Biochemist: This site on the replication initiator DnaA sets greasy side chains among lysines, arginines and acids. How does a binder cover the hydrophobic patches while accommodating the charges around them?

The target sequence: MYAKLLNNLETLKLEKMYSYIPNYLDTVVKEGTSVLDALVHLTDKEIAYKNEMASKIQITVAGFPFVKRAEHYDYDFQPSVNKTQIKDLCSLRFIENKENILFYGTPGVGKTHLATAIGVEAASKRYLTYFITCHDLIQNLRKAYDENLLEARLKHYNKYRLLIIDEIGYLPIDQLGANLFFQLITKRYEHNSTIITTNQPFSKWGDVFSDVTLANAILDRLLHHSHIVKIIGPSYRTKDVYELI

The starting minibinder, 68 residues long: MRFEELQFALAEAIEEFQKSRSSGKVSDEPFELLDEIVDVVANYGDDDDDFLKKLSKLAKKLLSELSQ

Here is the predicted structure of the unmutated complex.
Amino acid sequence: MYAKLLNNLETLKLEKMYSYIPNYLDTVVKEGTSVLDALVHLTDKEIAYKNEMASKIQITVAGFPFVKRAEHYDYDFQPSVNKTQIKDLCSLRFIENKENILFYGTPGVGKTHLATAIGVEAASKRYLTYFITCHDLIQNLRKAYDENLLEARLKHYNKYRLLIIDEIGYLPIDQLGANLFFQLITKRYEHNSTIITTNQPFSKWGDVFSDVTLANAILDRLLHHSHIVKIIGPSYRTKDVYELI
Amino acid sequence: MRFEELQFALAEAIEEFQKSRSSGKVSDEPFELLDEIVDVVANYGDDDDDFLKKLSKLAKKLLSELSQ
């Protein structure tokens, strides 16, 4: 009976039950646990384990630069950030509503930290998520265009329920790159959620994308259903220097 | 294959893929393998009995292609 149970658990790939059952059977006898309660407890253990595995795999595939949580952000150093707004975004309702998030602020104010924190939450809840810098995204799209693979590459980036595009405007984008970026944003518009981070005011995006008309079309799609988070404050990179003074 | 071994292989493959792309070493086979990995991950928890084995094989193949 016991050996048969272990063989069944192994065959069904119920790994947590397999490792847990030897000690748990002693607990059931000692405490007089009902058959129903024992089965619920064991199945809950296996479900929790498989969900944890899925969460870890999703976080790994997302390619985050680091794994940080929103509660580890120093809101006291950046009081312009609305903590309640960030908590609401971490509920991930914006993903179900196919809305976007735009983080605007100067370098070093924690835009990438907050974007990544929301992304880690999304990935942990099994929303297919990917992190990429704007520069790397544009280079990948250009290469796909040159090799006649653009449609396949656009389809790939549109698989992600959440796509995080970091550092828009750090480097200028030529007109071909801007056109390819626009095609991706258009495919994602109203179907999936995108988070962007930028240090450039929207009035400068004509210069960033080397085309005012295209920049306005990109902004129209990104902003139509969006949450804007503006961060004004000192850089975390110089925090210790200012405190010494 | 154990989950911890899969997690390590997958993390290494993703990291090396991002380094290769940033360095300008790009070919079609690594991206096609990444696309397959993403499809498998999107279906995690389906009735596919060999999910972990399939994902591990793809991650190892991606690492092999990136080291060429």

Structural biologist: All structures and outcomes here are computed, not measured. The binder starts with three helices. Its F3, L10, I14, V41, F51 and L55 gather along the target helix bearing M53, I57, T60 and V61. Its F31, L34 and V38 lie against target H156, while its D35 and D39 form salt bridges with target K159.

Biochemist: What does Q18K do in the first round?

Structural biologist: It is expected to help, and becomes the running best. The glutamine on helix 1 hydrogen-bonds to the backbone of target G63. Lysine keeps that bond, rests against G63 and adds a bond to the backbone of target F131. Its longer reach probably lets it serve both carbonyls.

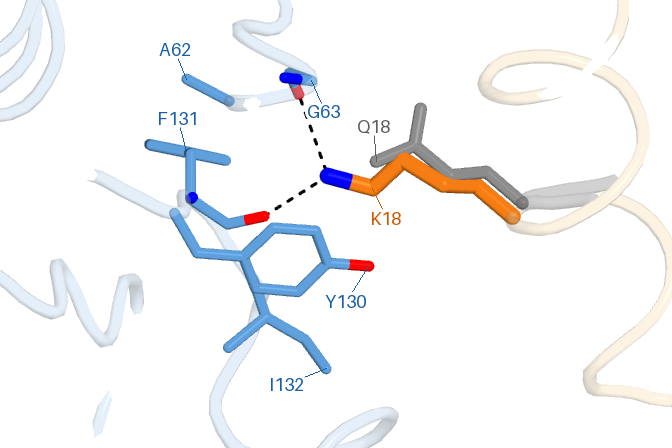
Q18K beside target G63 and F131, with the old side chain gray, the new one orange and target residues blue. Here and below, any dashes link polar atoms that lie close in one sampled model; the discussion ignores those that don't recur across predictions.

Biochemist: And L34F+D48Y on top of that?

Structural biologist: The pair comes out far ahead in the prediction and is carried forward. On helix 2, leucine touches target H156, whereas phenylalanine also reaches Y130. On helix 3, aspartate has no lasting partner, whereas tyrosine lies against target K50 and M53. Both rings plausibly bury more surface, but this round cannot divide the credit.

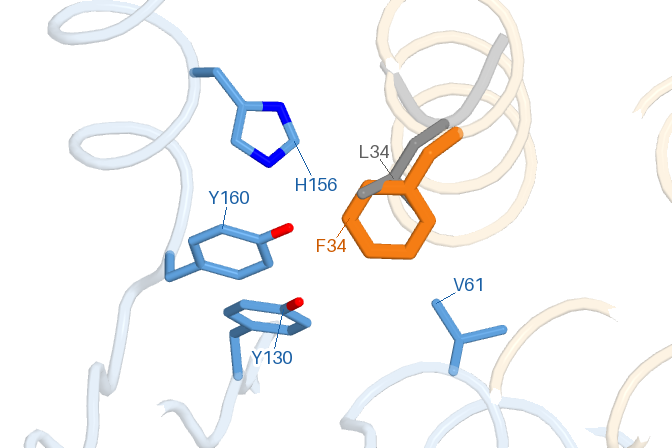
L34F among target V61, Y130, H156 and Y160.

Biochemist: What about V38T, on helix 2?

Structural biologist: It scores level with the running best and is not kept. Valine nestles among target L128, H156 and Y160. Threonine retains only Y160 of those but hydrogen-bonds to target K159, so a polar gain may offset the lost packing.

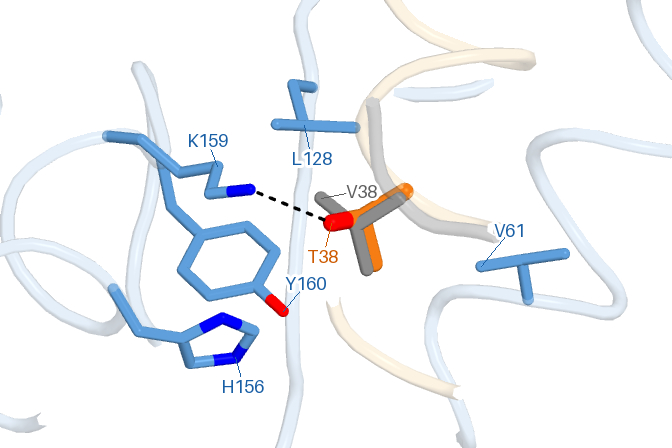
V38T near target L128, H156, K159 and Y160.

Biochemist: How does D49Y fare?

Structural biologist: The prediction is essentially unchanged, so the aspartate stays. This helix 3 residue already leans on target K13. Tyrosine does the same and adds a hydrogen bond to that lysine's backbone, without evident benefit.

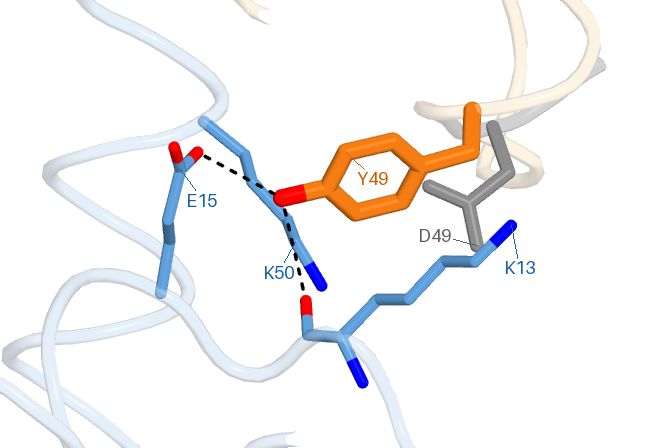
D49Y with target K13, E15 and K50.

Biochemist: What happens with F34H?

Structural biologist: It is expected neither to help nor to hurt, and phenylalanine remains. The smaller, more polar ring keeps target Y130 but gives up H156. Meanwhile, binder L6 and L10 meet target I57 as binder L55 leaves it, which might compensate.

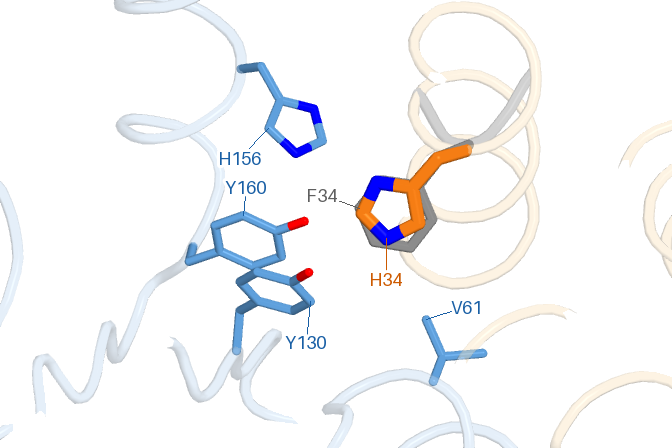
F34H beside target Y130 and H156.

Biochemist: And the charge reversal R21E, on helix 1?

Structural biologist: That scores above the running best and replaces it. Arginine sits close to target R153, positive against positive. Glutamate instead hydrogen-bonds to target Y130 and rests on I132. Relief of repulsion and the new contacts probably both contribute, although the acid now lies near another acid, target D136.

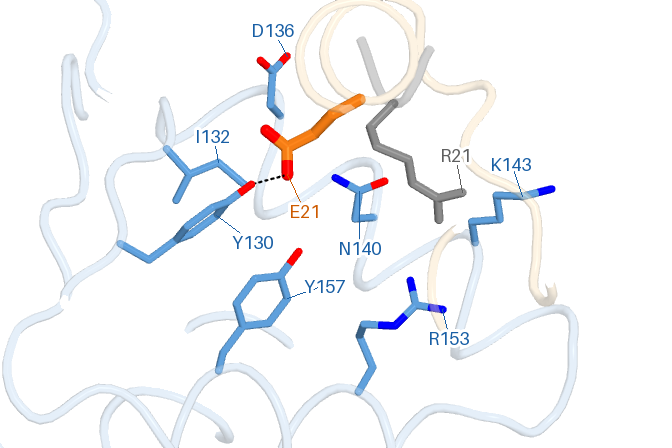
R21E among target Y130, I132, D136 and R153.

Biochemist: What does S23E bring?

Structural biologist: No appreciable change in the prediction, so it is dropped. Serine and glutamate alike only graze target Q139 from helix 1, apparently leaving the added charge little to act on.

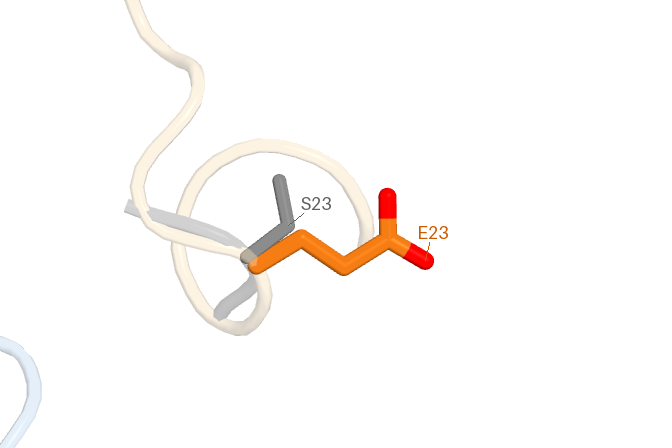
S23E, with no target residue near enough to draw.

Biochemist: How about V41I?

Structural biologist: It comes out even, and valine stays. From helix 2, valine touches target Q58, and isoleucine extends to I57 and V61 as well. However, the salt bridge from binder D35 to target K159 disappears, as does binder V38's contact with target H156, perhaps cancelling the gain.

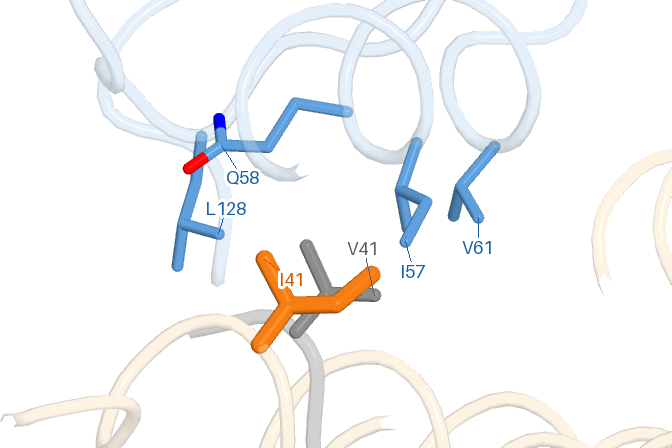
V41I beside target I57, Q58 and V61.

Biochemist: And Q7H, on helix 1?

Structural biologist: It scores about the same and is set aside. Histidine preserves glutamine's hydrogen bond to target T60 and adds some packing there. Either side chain seems an adequate partner for that threonine.

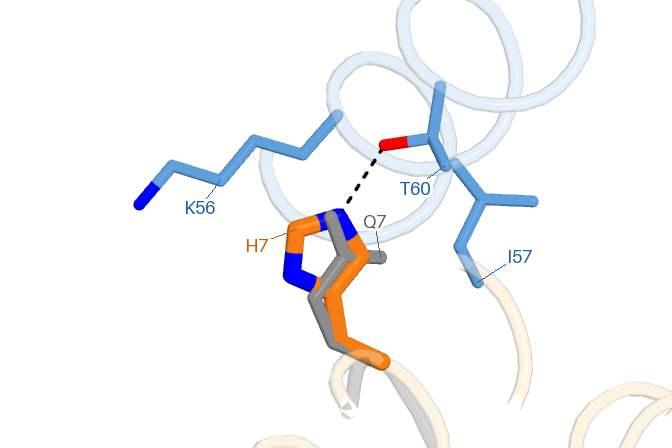
Q7H near target K56, I57 and T60.

Biochemist: What comes of S23E+V38D?

Structural biologist: Together they tie with the running best, and neither is kept. Binder position 23 still just brushes target Q139. Aspartate at 38 loses valine's contact with target H156 but stays against L128 and Y160, forming a salt bridge to K159 and a hydrogen bond to Y160. Those bonds may only repay the cost of stripping water from a carboxylate.

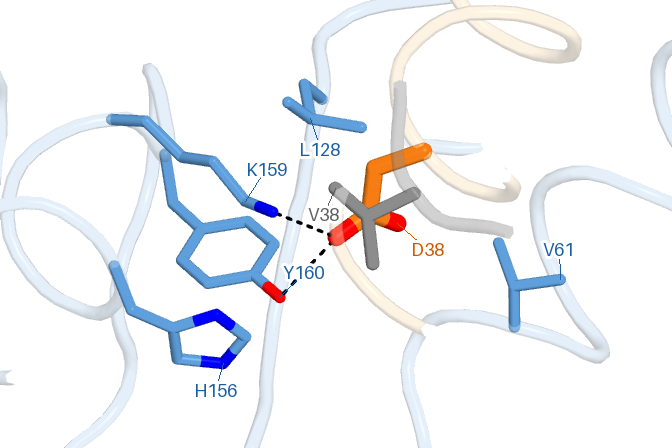
V38D among target L128, K159 and Y160.

Biochemist: What is the outcome for Y48A?

Structural biologist: It comes out far behind in the prediction, so tyrosine stays. The ring covers target K50 and M53, while alanine holds no stable contact. Binder L6, I37 and F51 also lose contacts with target I57, V61 and A54, respectively. This single edit suggests that the tyrosine steadies the wider interface, and that it supplies much of the earlier paired gain.

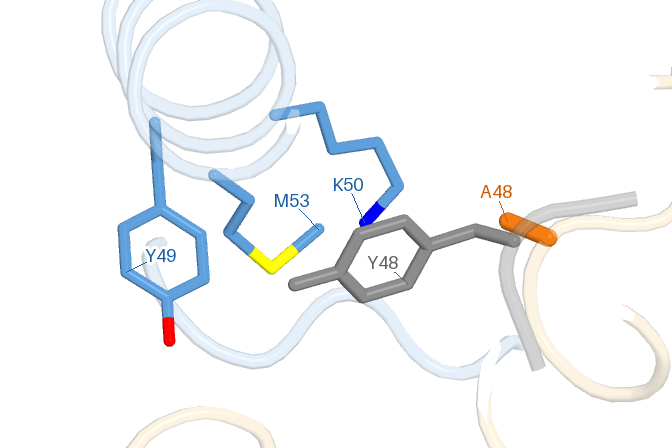
Y48A beside target Y49, K50 and M53.

Biochemist: And M1H, at the binder's amino terminus?

Structural biologist: It is expected to make little difference and is not adopted. Methionine only skims target K13 and E15, and histidine finds no consistent partner, so little seems to be at stake here.

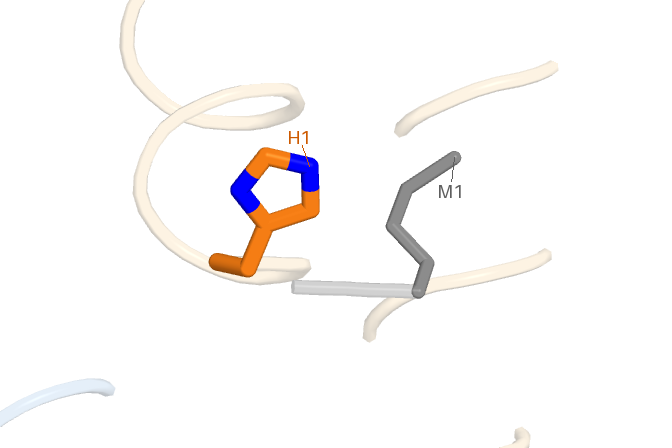
M1H, with the old binder overlaid on the new pose and no target residue close enough to draw.

Biochemist: How does F34V compare?

Structural biologist: It scores on a par with the running best, which keeps phenylalanine. In that design the ring spans target V61, Y130 and H156, while valine reaches only H156. Binder K18 and E21 gain packing against target Y130, possibly filling in. An aromatic ring appears dispensable at this position.

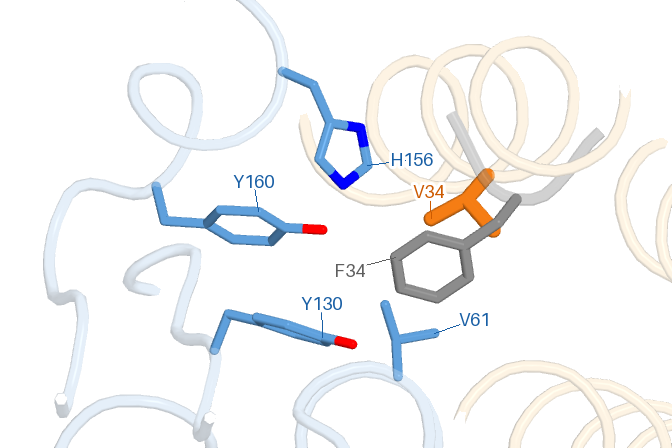
F34V near target V61, Y130 and H156.

Biochemist: And F34Y?

Structural biologist: That also comes out level and is left behind. Tyrosine keeps the ring's contacts and adds a hydrogen bond to the backbone of target V61, while binder L10 and I14 lose touch with target I57 and T60, respectively. With histidine and valine tolerated too, the surroundings seem to adjust to quite different side chains.

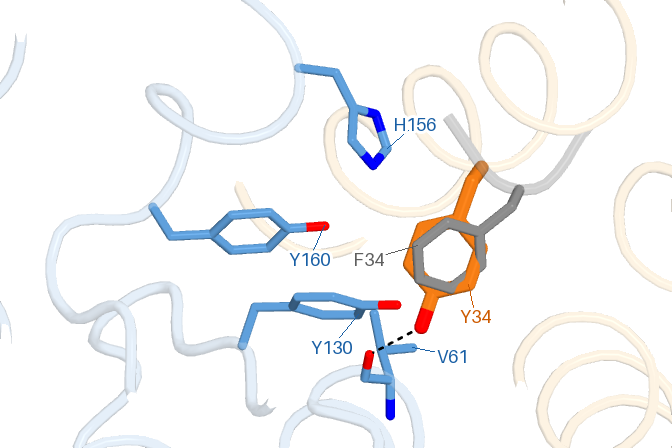
F34Y among target V61, Y130 and H156.

Biochemist: What about combining Q7H+V38D?

Structural biologist: The combination is predicted to be neutral, so the running best stands. Histidine again maintains the bond to target T60, and aspartate again trades valine's contact with target H156 for bonds to K159 and Y160. Nothing suggests that the two reinforce each other.

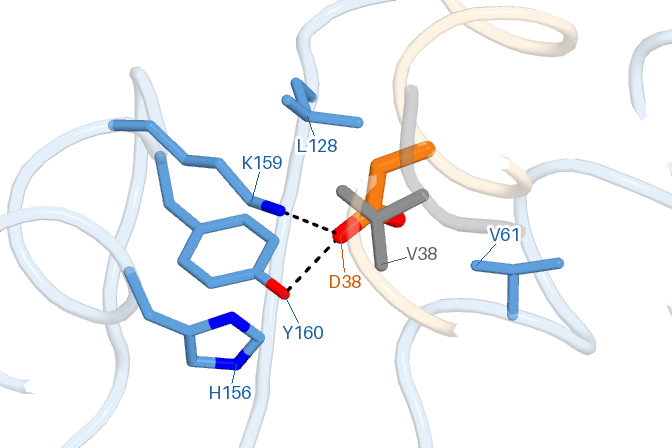
V38D, from Q7H+V38D, beside target L128, K159 and Y160.

Biochemist: What does G24H do in the loop after helix 1?

Structural biologist: It scores much like the running best, and glycine is retained. Glycine scarcely reaches target Q139 and K143, whereas histidine lies against target H135, D136 and Q139 and hydrogen-bonds to D136. The contacts don't explain why this yields no gain.

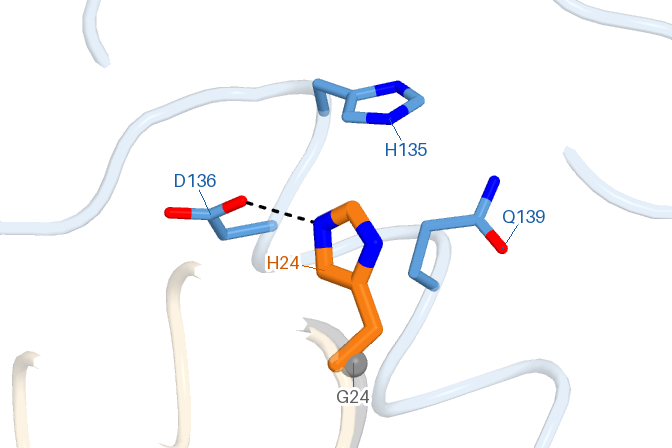
G24H with target H135, D136 and Q139.

Biochemist: How does V38S turn out?

Structural biologist: Neither ahead nor behind in the prediction, so valine remains. Serine keeps target L128 but loses H156 and Y160, and binder D35 loses its salt bridge to target K159. Unlike threonine and aspartate, serine makes no replacement bond, so the simpler inference is that valine's packing here is not decisive.

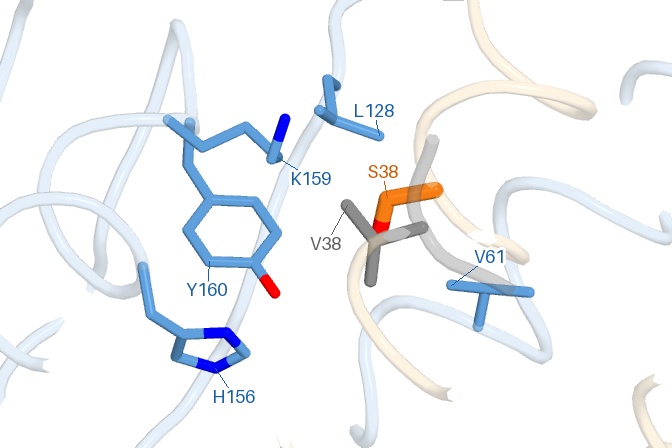
V38S near target L128, H156 and Y160.

Biochemist: And F3Y, on helix 1?

Structural biologist: It is expected to have no real effect and is not taken up. Either ring lies across target M53, K56 and I57. The backbone hydrogen bond to target E15 is lost, but the preserved packing may be what counts.

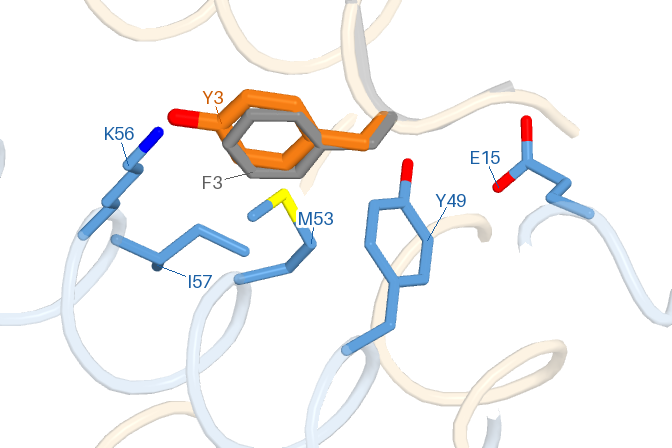
F3Y beside target E15, M53, K56 and I57.

Biochemist: Which design is best overall?

Structural biologist: The one carrying Q18K+R21E+L34F+D48Y. It scores far above the start, and its interface is predicted with confidence.

Its sequence: MRFEELQFALAEAIEEFKKSESSGKVSDEPFELFDEIVDVVANYGDDYDDFLKKLSKLAKKLLSELSQ

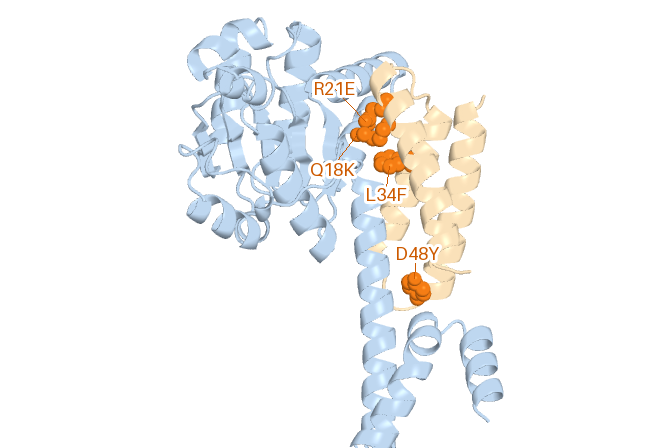
The whole final complex, with the target pale blue, the binder pale orange and side chains that differ from the start as orange spheres.

Biochemist: So what does this target want from a binder?

Structural biologist: The predictions most clearly favor a large side chain, here tyrosine, at binder position 48, covering target K50 and M53. They also favor a long hydrogen-bond donor such as lysine at 18, reaching the backbone of target F131, and glutamate at 21, bonding to target Y130.

Beneath these lies a hydrophobic face, with binder F3, L6, L10, I14, I37, F51 and L55 around target I57 and V61, and binder F31 against target R153, H156 and Y157. Binder D35 and D39 supply acids for target K159. Most of these positions go unedited, so their importance is inferred from the modelled contacts alone.

Binder positions 3, 7, 34, 38 and 41 accept the alternatives tried, and extra contacts at 24 or 49 bring no predicted advantage. The predictions argue against placing arginine at binder position 21, next to target R153, and above all against cutting the binder's Y48 back to alanine.